A lone aspartate near the end of a helix stands out in this site on BamC, a subunit of the beta-barrel assembly machine from Aidingimonas. Beside it lies a largely nonpolar surface formed by the helix and neighbouring strands. The binder was a 119-residue nanobody, numbered sequentially along its chain, as was the target. All structures and binding effects described here were computed, and however plausible they look, none was measured.

Target sequence, possibly a single domain: MKGRFLIPSMLLMLAVTGCTTTPLPEQPRAQVMAVDAGAALQEAALMFADKGYVVRYADADLGRIDAERIGRPAYRVRLEVVEQGDRVLVSFSGRRGSQPIDPVSFDPLLAELQARLGRSP

Starting nanobody: QVQLAETGGGLVQPGGARTLSCAASESGFLYIPMGWYRQAPGKPRELVAEINHRGKATYGDSLKGRFTISRDNAANTVNLQMNNLAPEDTALYYCNALALSRYSLGLYWGQGTQVTVSS

Predicted complex (target, then binder):
Amino acid sequence: MKGRFLIPSMLLMLAVTGCTTTPLPEQPRAQVMAVDAGAALQEAALMFADKGYVVRYADADLGRIDAERIGRPAYRVRLEVVEQGDRVLVSFSGRRGSQPIDPVSFDPLLAELQARLGRSP
Amino acid sequence: QVQLAETGGGLVQPGGARTLSCAASESGFLYIPMGWYRQAPGKPRELVAEINHRGKATYGDSLKGRFTISRDNAANTVNLQMNNLAPEDTALYYCNALALSRYSLGLYWGQGTQVTVSS
């Protein structure tokens, strides 16, 4: 008399579904400025052009400029301006090739934009 | 409302030269860069040259030396002088410009003008 054991130890359906290789997220470098959003966008566009960036996208209503310094790898920067009452939040983020740019690397651009806008607290 | 009008395309023999011209329709803007891109069939669009409102030119890596960009700020016109053309220069050439006014910022493209270098 022979019992079948039907107990599947089916425990081992290791589906090694590949973990996503989601790219690391961009981290922004941001600062609040007491300026008009339009002025910030205009001066940022001029600053990017003066520094040899190619502007790939610009939308004043969204408060966004995407600019690229051509190279190997390409250096891609996004500027965003968000109104916050009587001030704006200005942020830079981007990628060098596929790698997110360290936010502190944007300090020179942020400082130059502040200087162009007449430096605000 | 900004429109960019390209002229100067057409058929050219190898070794020949051609000037492309692009004029922006609206006079109430500062055109921070004006420039040229090109796209050959089956290839991505690539920068040929751009020139900013202060006269600083930037060229695509493979095109420097044969092509010269210039602009007339009073006429809002950008020109691309192309010399010693070869079949690999065959492409649709697009004008573009970043236009700025007190109340507006936008990137605009022309419809393109075809340059075909016969083999």

In the starting model, the nanobody's CDR1 and CDR3 loops lay over the helix, and Arg54 in its CDR2 formed a salt bridge with that aspartate, the target's Asp50. Each round made substitutions in the working design, the best nanobody so far, and was judged against it.

Round 1 tried His53Tyr in CDR2, where the histidine grazed target Leu46 and Asp50. The variant scored below the working design. It could not be placed reliably on the target, and the histidine's faint contacts did little to explain why.

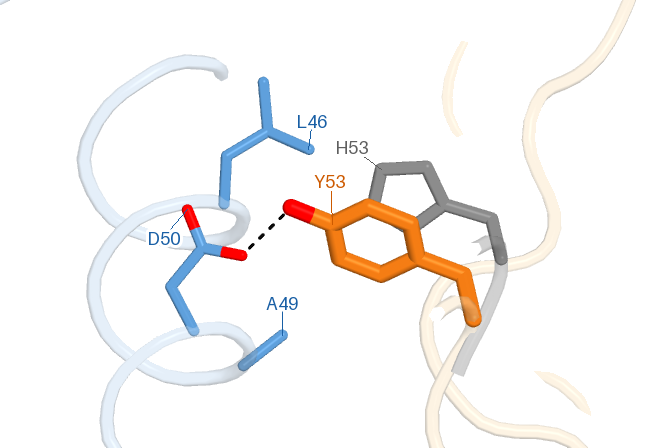
His53Tyr near target Leu46, Ala49 and Asp50, with the old side chain in gray, the new one in orange and target residues in blue. In every panel, a dashed line is a polar contact in that particular model; the discussion ignores those that don't recur across predictions.

Round 2 made Ile32Leu in CDR1, replacing a side chain that rested against Ala45 and Leu46 of the target helix. This was a predicted loss, with no dependable binding arrangement. The two residues are isomers, so shape probably mattered more than hydrophobicity.

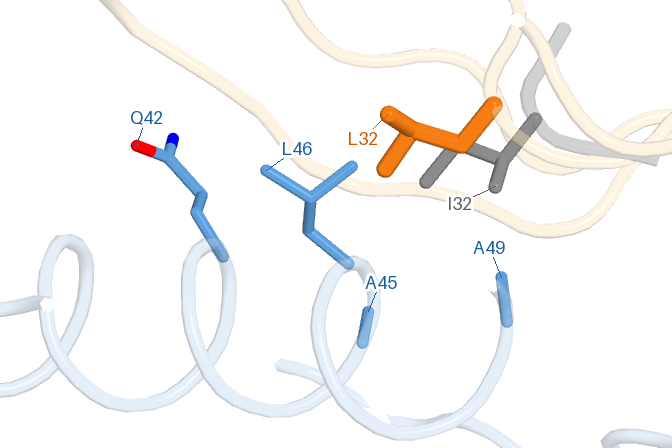
Ile32Leu beside target Gln42, Ala45, Leu46 and Ala49.

Round 3 tested Ile32Pro at the same contact with target Ala45 and Leu46. The modelled interface improved, and Pro32 was carried forward. Proline kept the Leu46 contact, although both it and binder Leu105 lost touch with Ala45. Its compact ring may suit the helix surface, or its restricted backbone may steady CDR1.

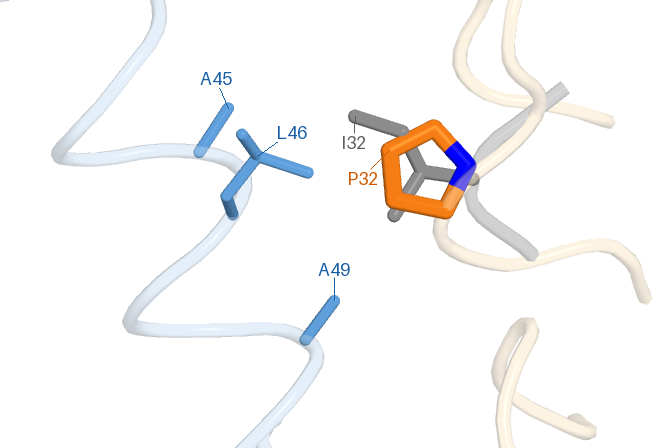
Ile32Pro with target Ala45, Leu46 and Ala49.

In round 4, Leu100Phe replaced a CDR3 leucine lying against target Gln42 and Leu46. A large predicted loss followed. The model settled on no clear placement, suggesting that the larger ring was poorly accommodated with the loops as they then stood.

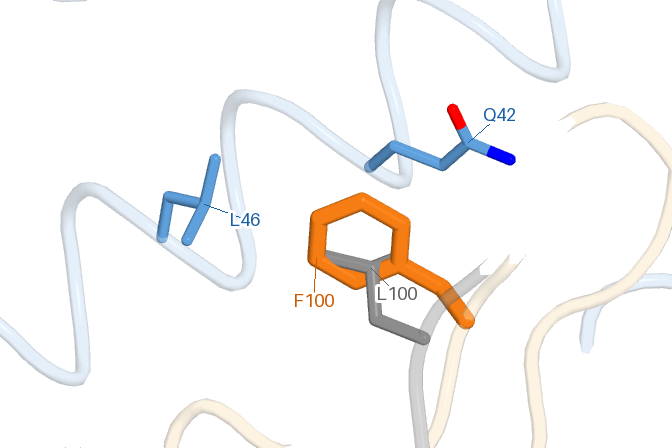
Leu100Phe next to target Gln42 and Leu46.

Round 5 combined His53Tyr/Arg54Lys/Gly55Leu/Leu100Phe. His53 skimmed target Leu46 and Asp50, Arg54 made the salt bridge, Gly55 had no lasting partner, and Leu100 met Gln42 and Leu46. The combination scored far below the working design, and its docking was uncertain. Two of these substitutions had already fared poorly alone, so little could be learned about the others.

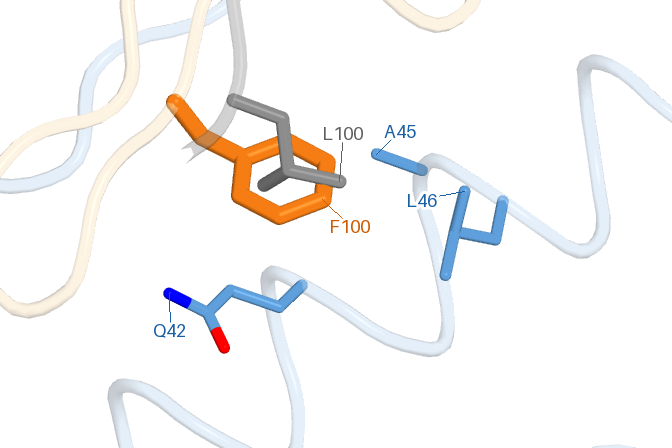
Leu100Phe with target Gln42, Ala45 and Leu46.

Round 6 introduced Pro32Val/Leu100Trp/Ser104Ile/Leu105Asp. Pro32 touched target Leu46, Leu100 touched Gln42 and Leu46, Ser104 brushed Gln42, and Leu105 sat against Ala58 and Ile65. The modelled interface deteriorated sharply, leaving no trustworthy complex. A carboxylate facing nonpolar strand residues was one plausible cost and the bulk of tryptophan another, but neither was isolated.

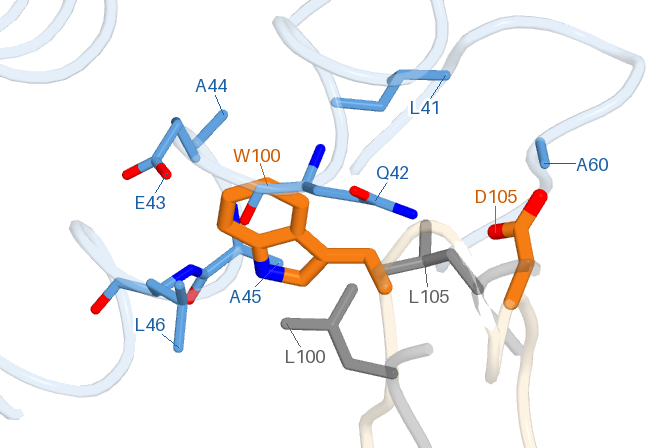
Leu100Trp and Leu105Asp, laid onto the earlier design's pose, with target residues including Leu41, Gln42, Leu46 and Ala60.

Round 7 made Leu98Asp in CDR3, where leucine lay against target Val55. The predicted loss was large, and the nanobody had no reliable position. Aspartate would have to shed water to occupy this spot, and a valine side chain offers no charge or hydrogen bond in return.

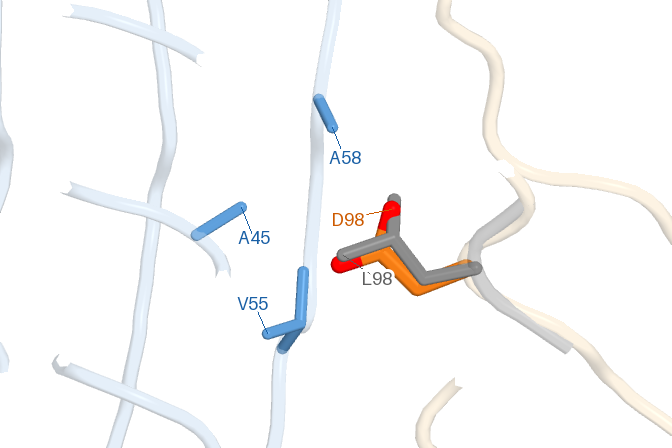
Leu98Asp, overlaid on the earlier design's pose, near target Ala45, Val55 and Ala58.

Round 8 tried Tyr103Asn, changing a CDR3 residue that only just reached target Gln42. It scored far below the working design. No convincing complex emerged, which so marginal a contact did not explain.

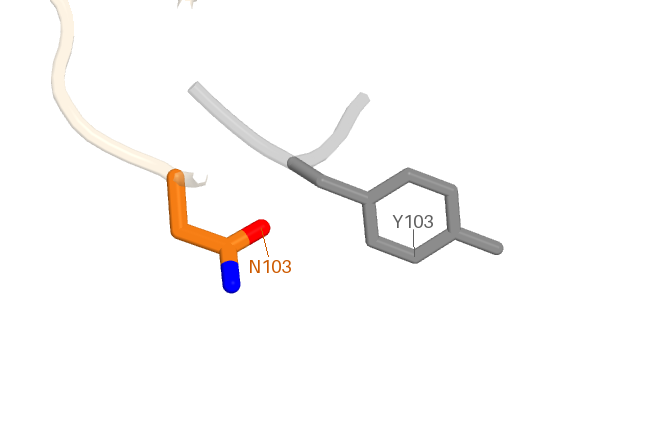
Tyr103Asn, laid onto the earlier design's pose, with no target residue near enough to draw.

Round 9 turned to Pro33Leu in CDR1, where proline fell just short of firm contact with target Ala49 and Val55. The result was a large predicted gain, and Leu33 joined the working design. Leucine nestled against both residues, probably filling a nonpolar gap between helix and strand. The gain came even though binder Lys56 now sat near the similarly charged target Arg69.

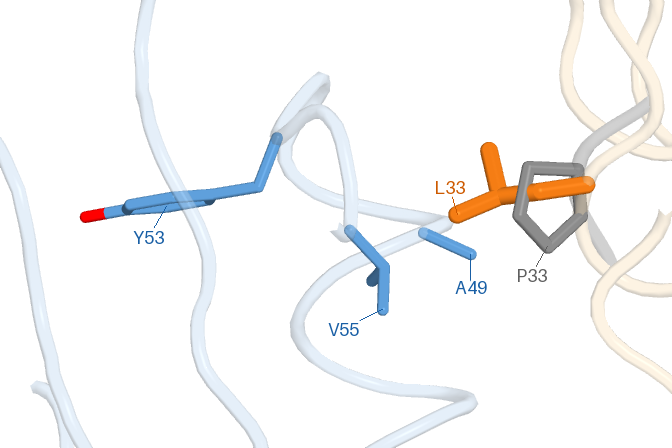
Pro33Leu among target Ala49, Tyr53 and Val55.

Round 10 applied Leu30Trp/His53Tyr/Lys56Tyr/Ser104His. Leu30 and Ser104 lightly touched target Leu46 and Gln42, respectively. His53 by now hydrogen-bonded to Asp50, and Lys56 lay against target Gly52, near Arg69. The modelled interface deteriorated markedly. Trp30 gained a firm contact with Leu46, and Tyr53 both bonded to and leaned on Asp50, but Tyr56 and His104 had no steady partners. The nanobody shifted, and its Thr58 left target Val54, so the added bulk may have bought local contacts at the expense of overall fit.

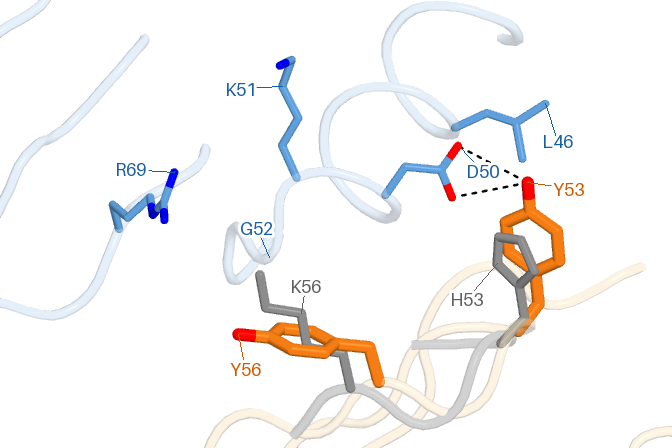
Lys56Tyr and His53Tyr with target Leu46, Asp50, Lys51, Gly52 and Arg69.

Round 11 brought together Leu30Val/Gly55Leu/Leu100Phe/Tyr103Asn. Leu30 grazed target Leu46, Gly55 had no stable contact, Leu100 at this stage rested on Leu46, and Tyr103 brushed Gln42. The variant scored above the working design, and all four substitutions were kept. Phe100 covered both Gln42 and Leu46, while the other three positions remained peripheral. Elsewhere, binder Arg54 pressed closer to Asp50, binder Leu98 reached target Ala45, and the Lys56 encounter with Arg69 disappeared. Phe100 and Asn103 had each been a large predicted loss alone, before Leu33 was present. Their effects apparently depended on the surrounding sequence, and no single substitution could be credited.

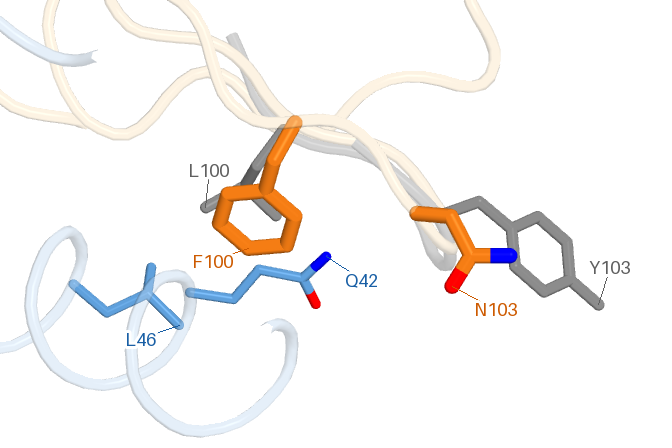
Leu100Phe and Tyr103Asn with target Gln42 and Leu46.

Round 12 tested Pro32Glu/Arg54His/Phe100Trp/Asn103Arg. Pro32 now met both target Ala45 and Leu46, Arg54 paired with Asp50, Phe100 covered Gln42 and Leu46, and Asn103 skimmed Gln42. A large predicted loss resulted, with no well-defined placement. Glutamate put a charge against the nonpolar helix face, and histidine, shorter and mostly neutral, was a poor candidate for the salt bridge. Either could have contributed.

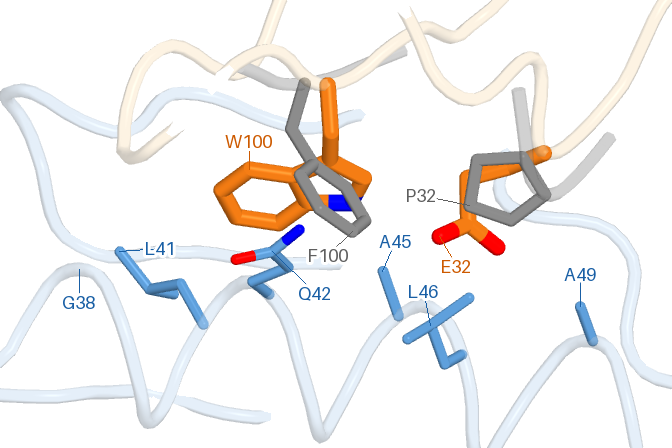
Phe100Trp and Pro32Glu near target residues including Gln42, Ala45, Leu46 and Ala49.

Round 13 made Leu33Ile/Glu50Trp/Leu98Ile/Leu105Trp. On the target, Leu33 contacted Ala49 and Val55, Glu50 contacted Val54, Leu98 contacted Ala45 and Val55, and Leu105 contacted Leu41, Ala58 and Ile65. This set scored far below the working design and could not be docked with confidence. Every new side chain was hydrophobic, which suggested that size and branching also mattered across this surface.

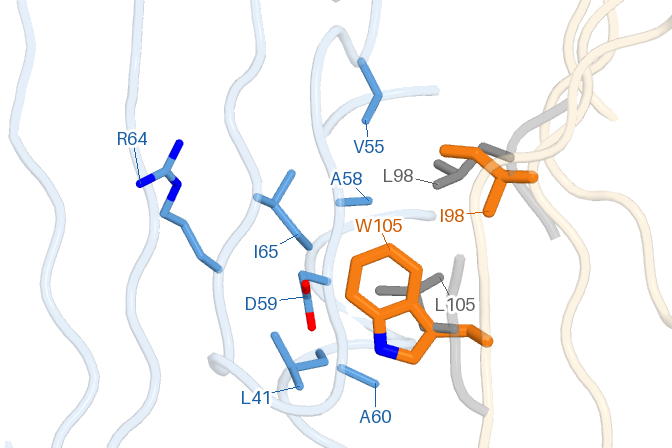
Leu105Trp and Leu98Ile with target residues including Leu41, Val55, Ala58 and Ile65.

Round 14 tried Arg102Ser in CDR3, where the arginine made a backbone hydrogen bond to target Gln42. Predicted binding was essentially unchanged, and the working design kept Arg102. Serine made the same bond, as expected of a contact that does not need the arginine side chain.

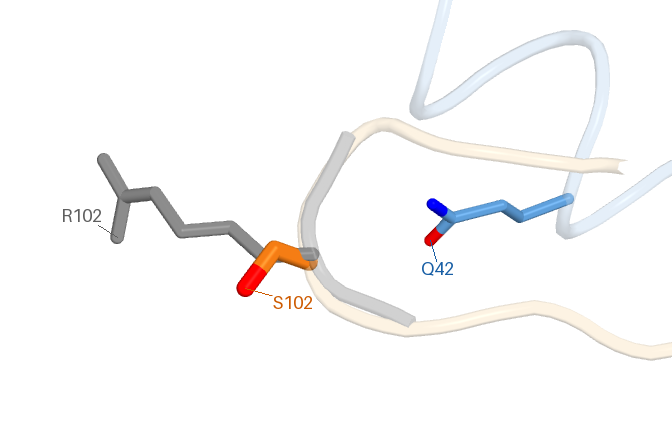
Arg102Ser beside target Gln42.

In round 15, Leu33Phe enlarged the side chain lying against target Ala49 and Val55. The modelled interface deteriorated greatly. Phenylalanine kept those contacts and added target Tyr53, but binder Leu47 and Thr58 both lost target Ile70. The ring may have been too large for the gap, easing the nanobody away from that loop.

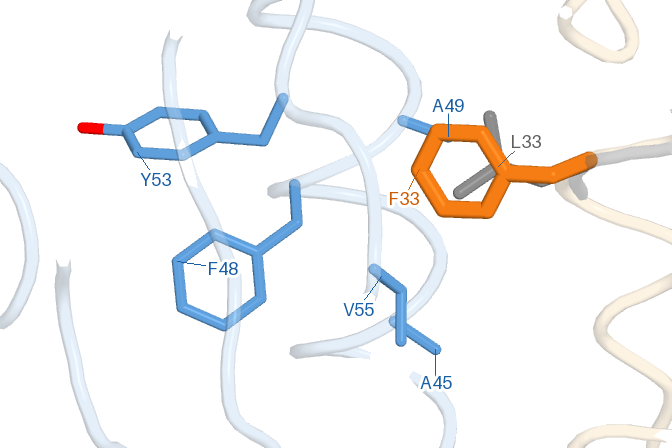
Leu33Phe among target Ala45, Phe48, Ala49, Tyr53 and Val55.

Round 16 combined Leu33Ser/Arg54Lys/Thr58Ile/Ser104Asp. Leu33 met target Ala49 and Val55, Arg54 bridged to Asp50, binder Thr58 touched Val54 and Ile70, and Ser104 grazed Gln42. The variant scored about level with the working design and was not adopted. Ser33 had no steady contact, Lys54 preserved the salt bridge, and Asp104 stayed marginal. Ile58 kept target Val54 and exchanged Ile70 for Gly52, while binder Leu107 gained target Val55 and Tyr57. These new contacts may have offset the loss of Leu33.

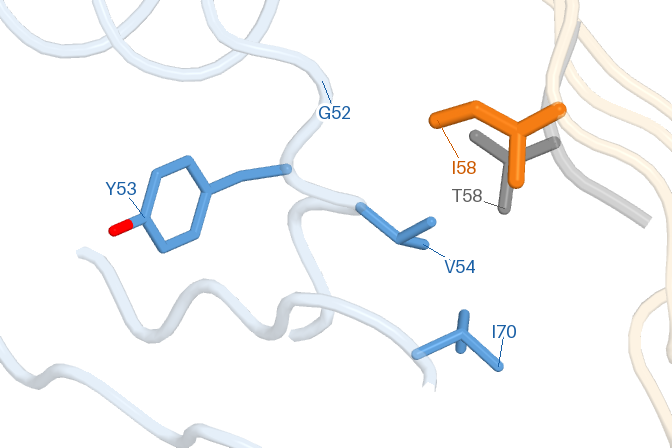
Thr58Ile with target Gly52, Tyr53, Val54 and Ile70.

Round 17 introduced Leu33Ile/His53Ser/Phe100Ser/Gly106Ala. Leu33 lay against target Ala49 and Val55, His53 bonded to Asp50, Phe100 covered Gln42 and Leu46, and Gly106 brushed target Ala58. The predicted loss was large. Ile33 and Ala106 kept their predecessors' contacts, but Ser53 lost the hydrogen bond and Ser100 lost Leu46. Binder Leu47 and Thr58 also lost their contacts, and Arg54 approached target Arg116. A new hydrogen bond from binder Lys56 to the Asp50 backbone apparently could not offset this thinning of the interface.

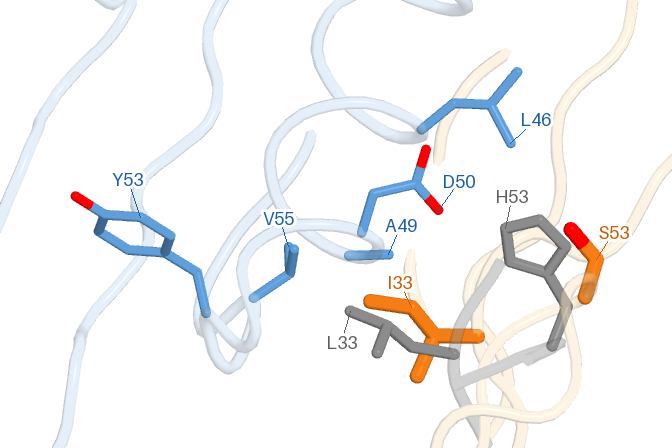
Leu33Ile and His53Ser near target Leu46, Ala49, Asp50, Tyr53 and Val55.

Round 18 made Leu33Lys/His53Asn/Gly106Val/Leu107Glu. Leu33 touched target Ala49 and Val55, His53 bonded to Asp50, Gly106 skimmed Ala58, and Leu107 rested against Arg56. The variant scored far below the working design, with no credible placement. Glutamate might have paired with Arg56, but lysine in the nonpolar gap was a likely penalty, and the effects could not be separated.

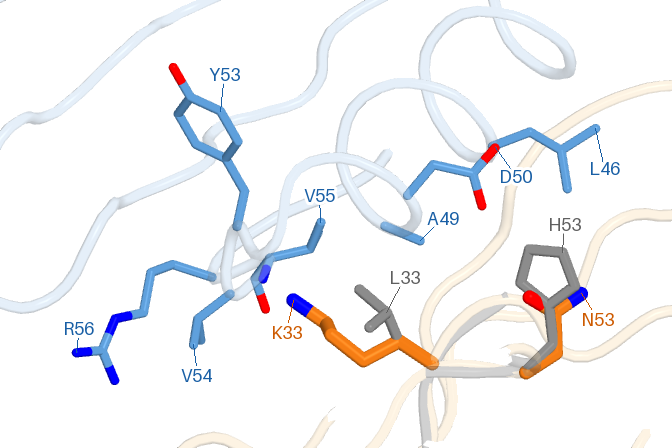
His53Asn and Leu33Lys, laid onto the earlier design's pose, with target residues including Ala49, Asp50 and Val55.

The best design overall came from round 11 and carried Leu30Val/Ile32Pro/Pro33Leu/Gly55Leu/Leu100Phe/Tyr103Asn. It scored far above the starting nanobody, and its interface was predicted with confidence.

Final nanobody: QVQLAETGGGLVQPGGARTLSCAASESGFVYPLMGWYRQAPGKPRELVAEINHRLKATYGDSLKGRFTISRDNAANTVNLQMNNLAPEDTALYYCNALAFSRNSLGLYWGQGTQVTVSS

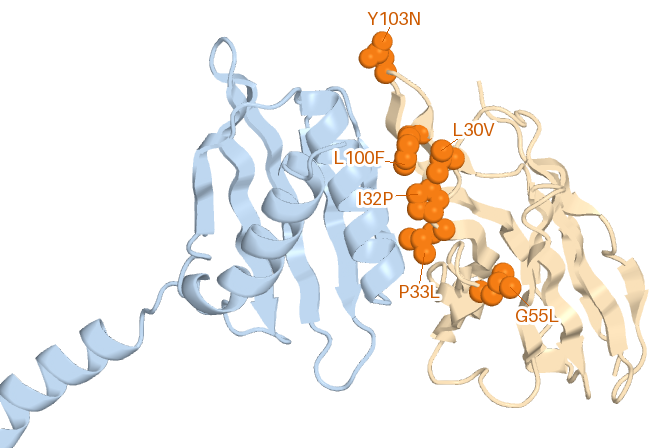
The final complex, with the target in pale blue, the binder in pale orange and side chains that differ from the start as orange spheres.

The predictions favored closely fitted nonpolar side chains over this target's helix and strands. The clearest single gain was binder Leu33 against target Ala49 and Val55, where proline reached too little and phenylalanine seemed too large. Proline was preferred at binder position 32, over target Ala45 and Leu46. Binder Leu98 covered target Ala45 and Val55, and Leu105 covered Leu41, Ala58 and Ile65. Position 100 carried leucine or phenylalanine against target Gln42 and Leu46, with phenylalanine succeeding only alongside other substitutions.

Around this core, the favored models met target Asp50 with a hydrogen bond from His53 and a positive charge at binder position 54, either arginine or, in one combination, lysine. Binder Tyr37 hydrogen-bonded to target Arg56 and Asn52 to the Ala49 backbone, while position 102 bonded through its backbone and tolerated serine. The predictions argued against charges on the nonpolar patch, most directly at position 98, and against added bulk that cost contacts with target Val54 or Ile70. Every variant with an added tryptophan fared poorly, though none tested it alone.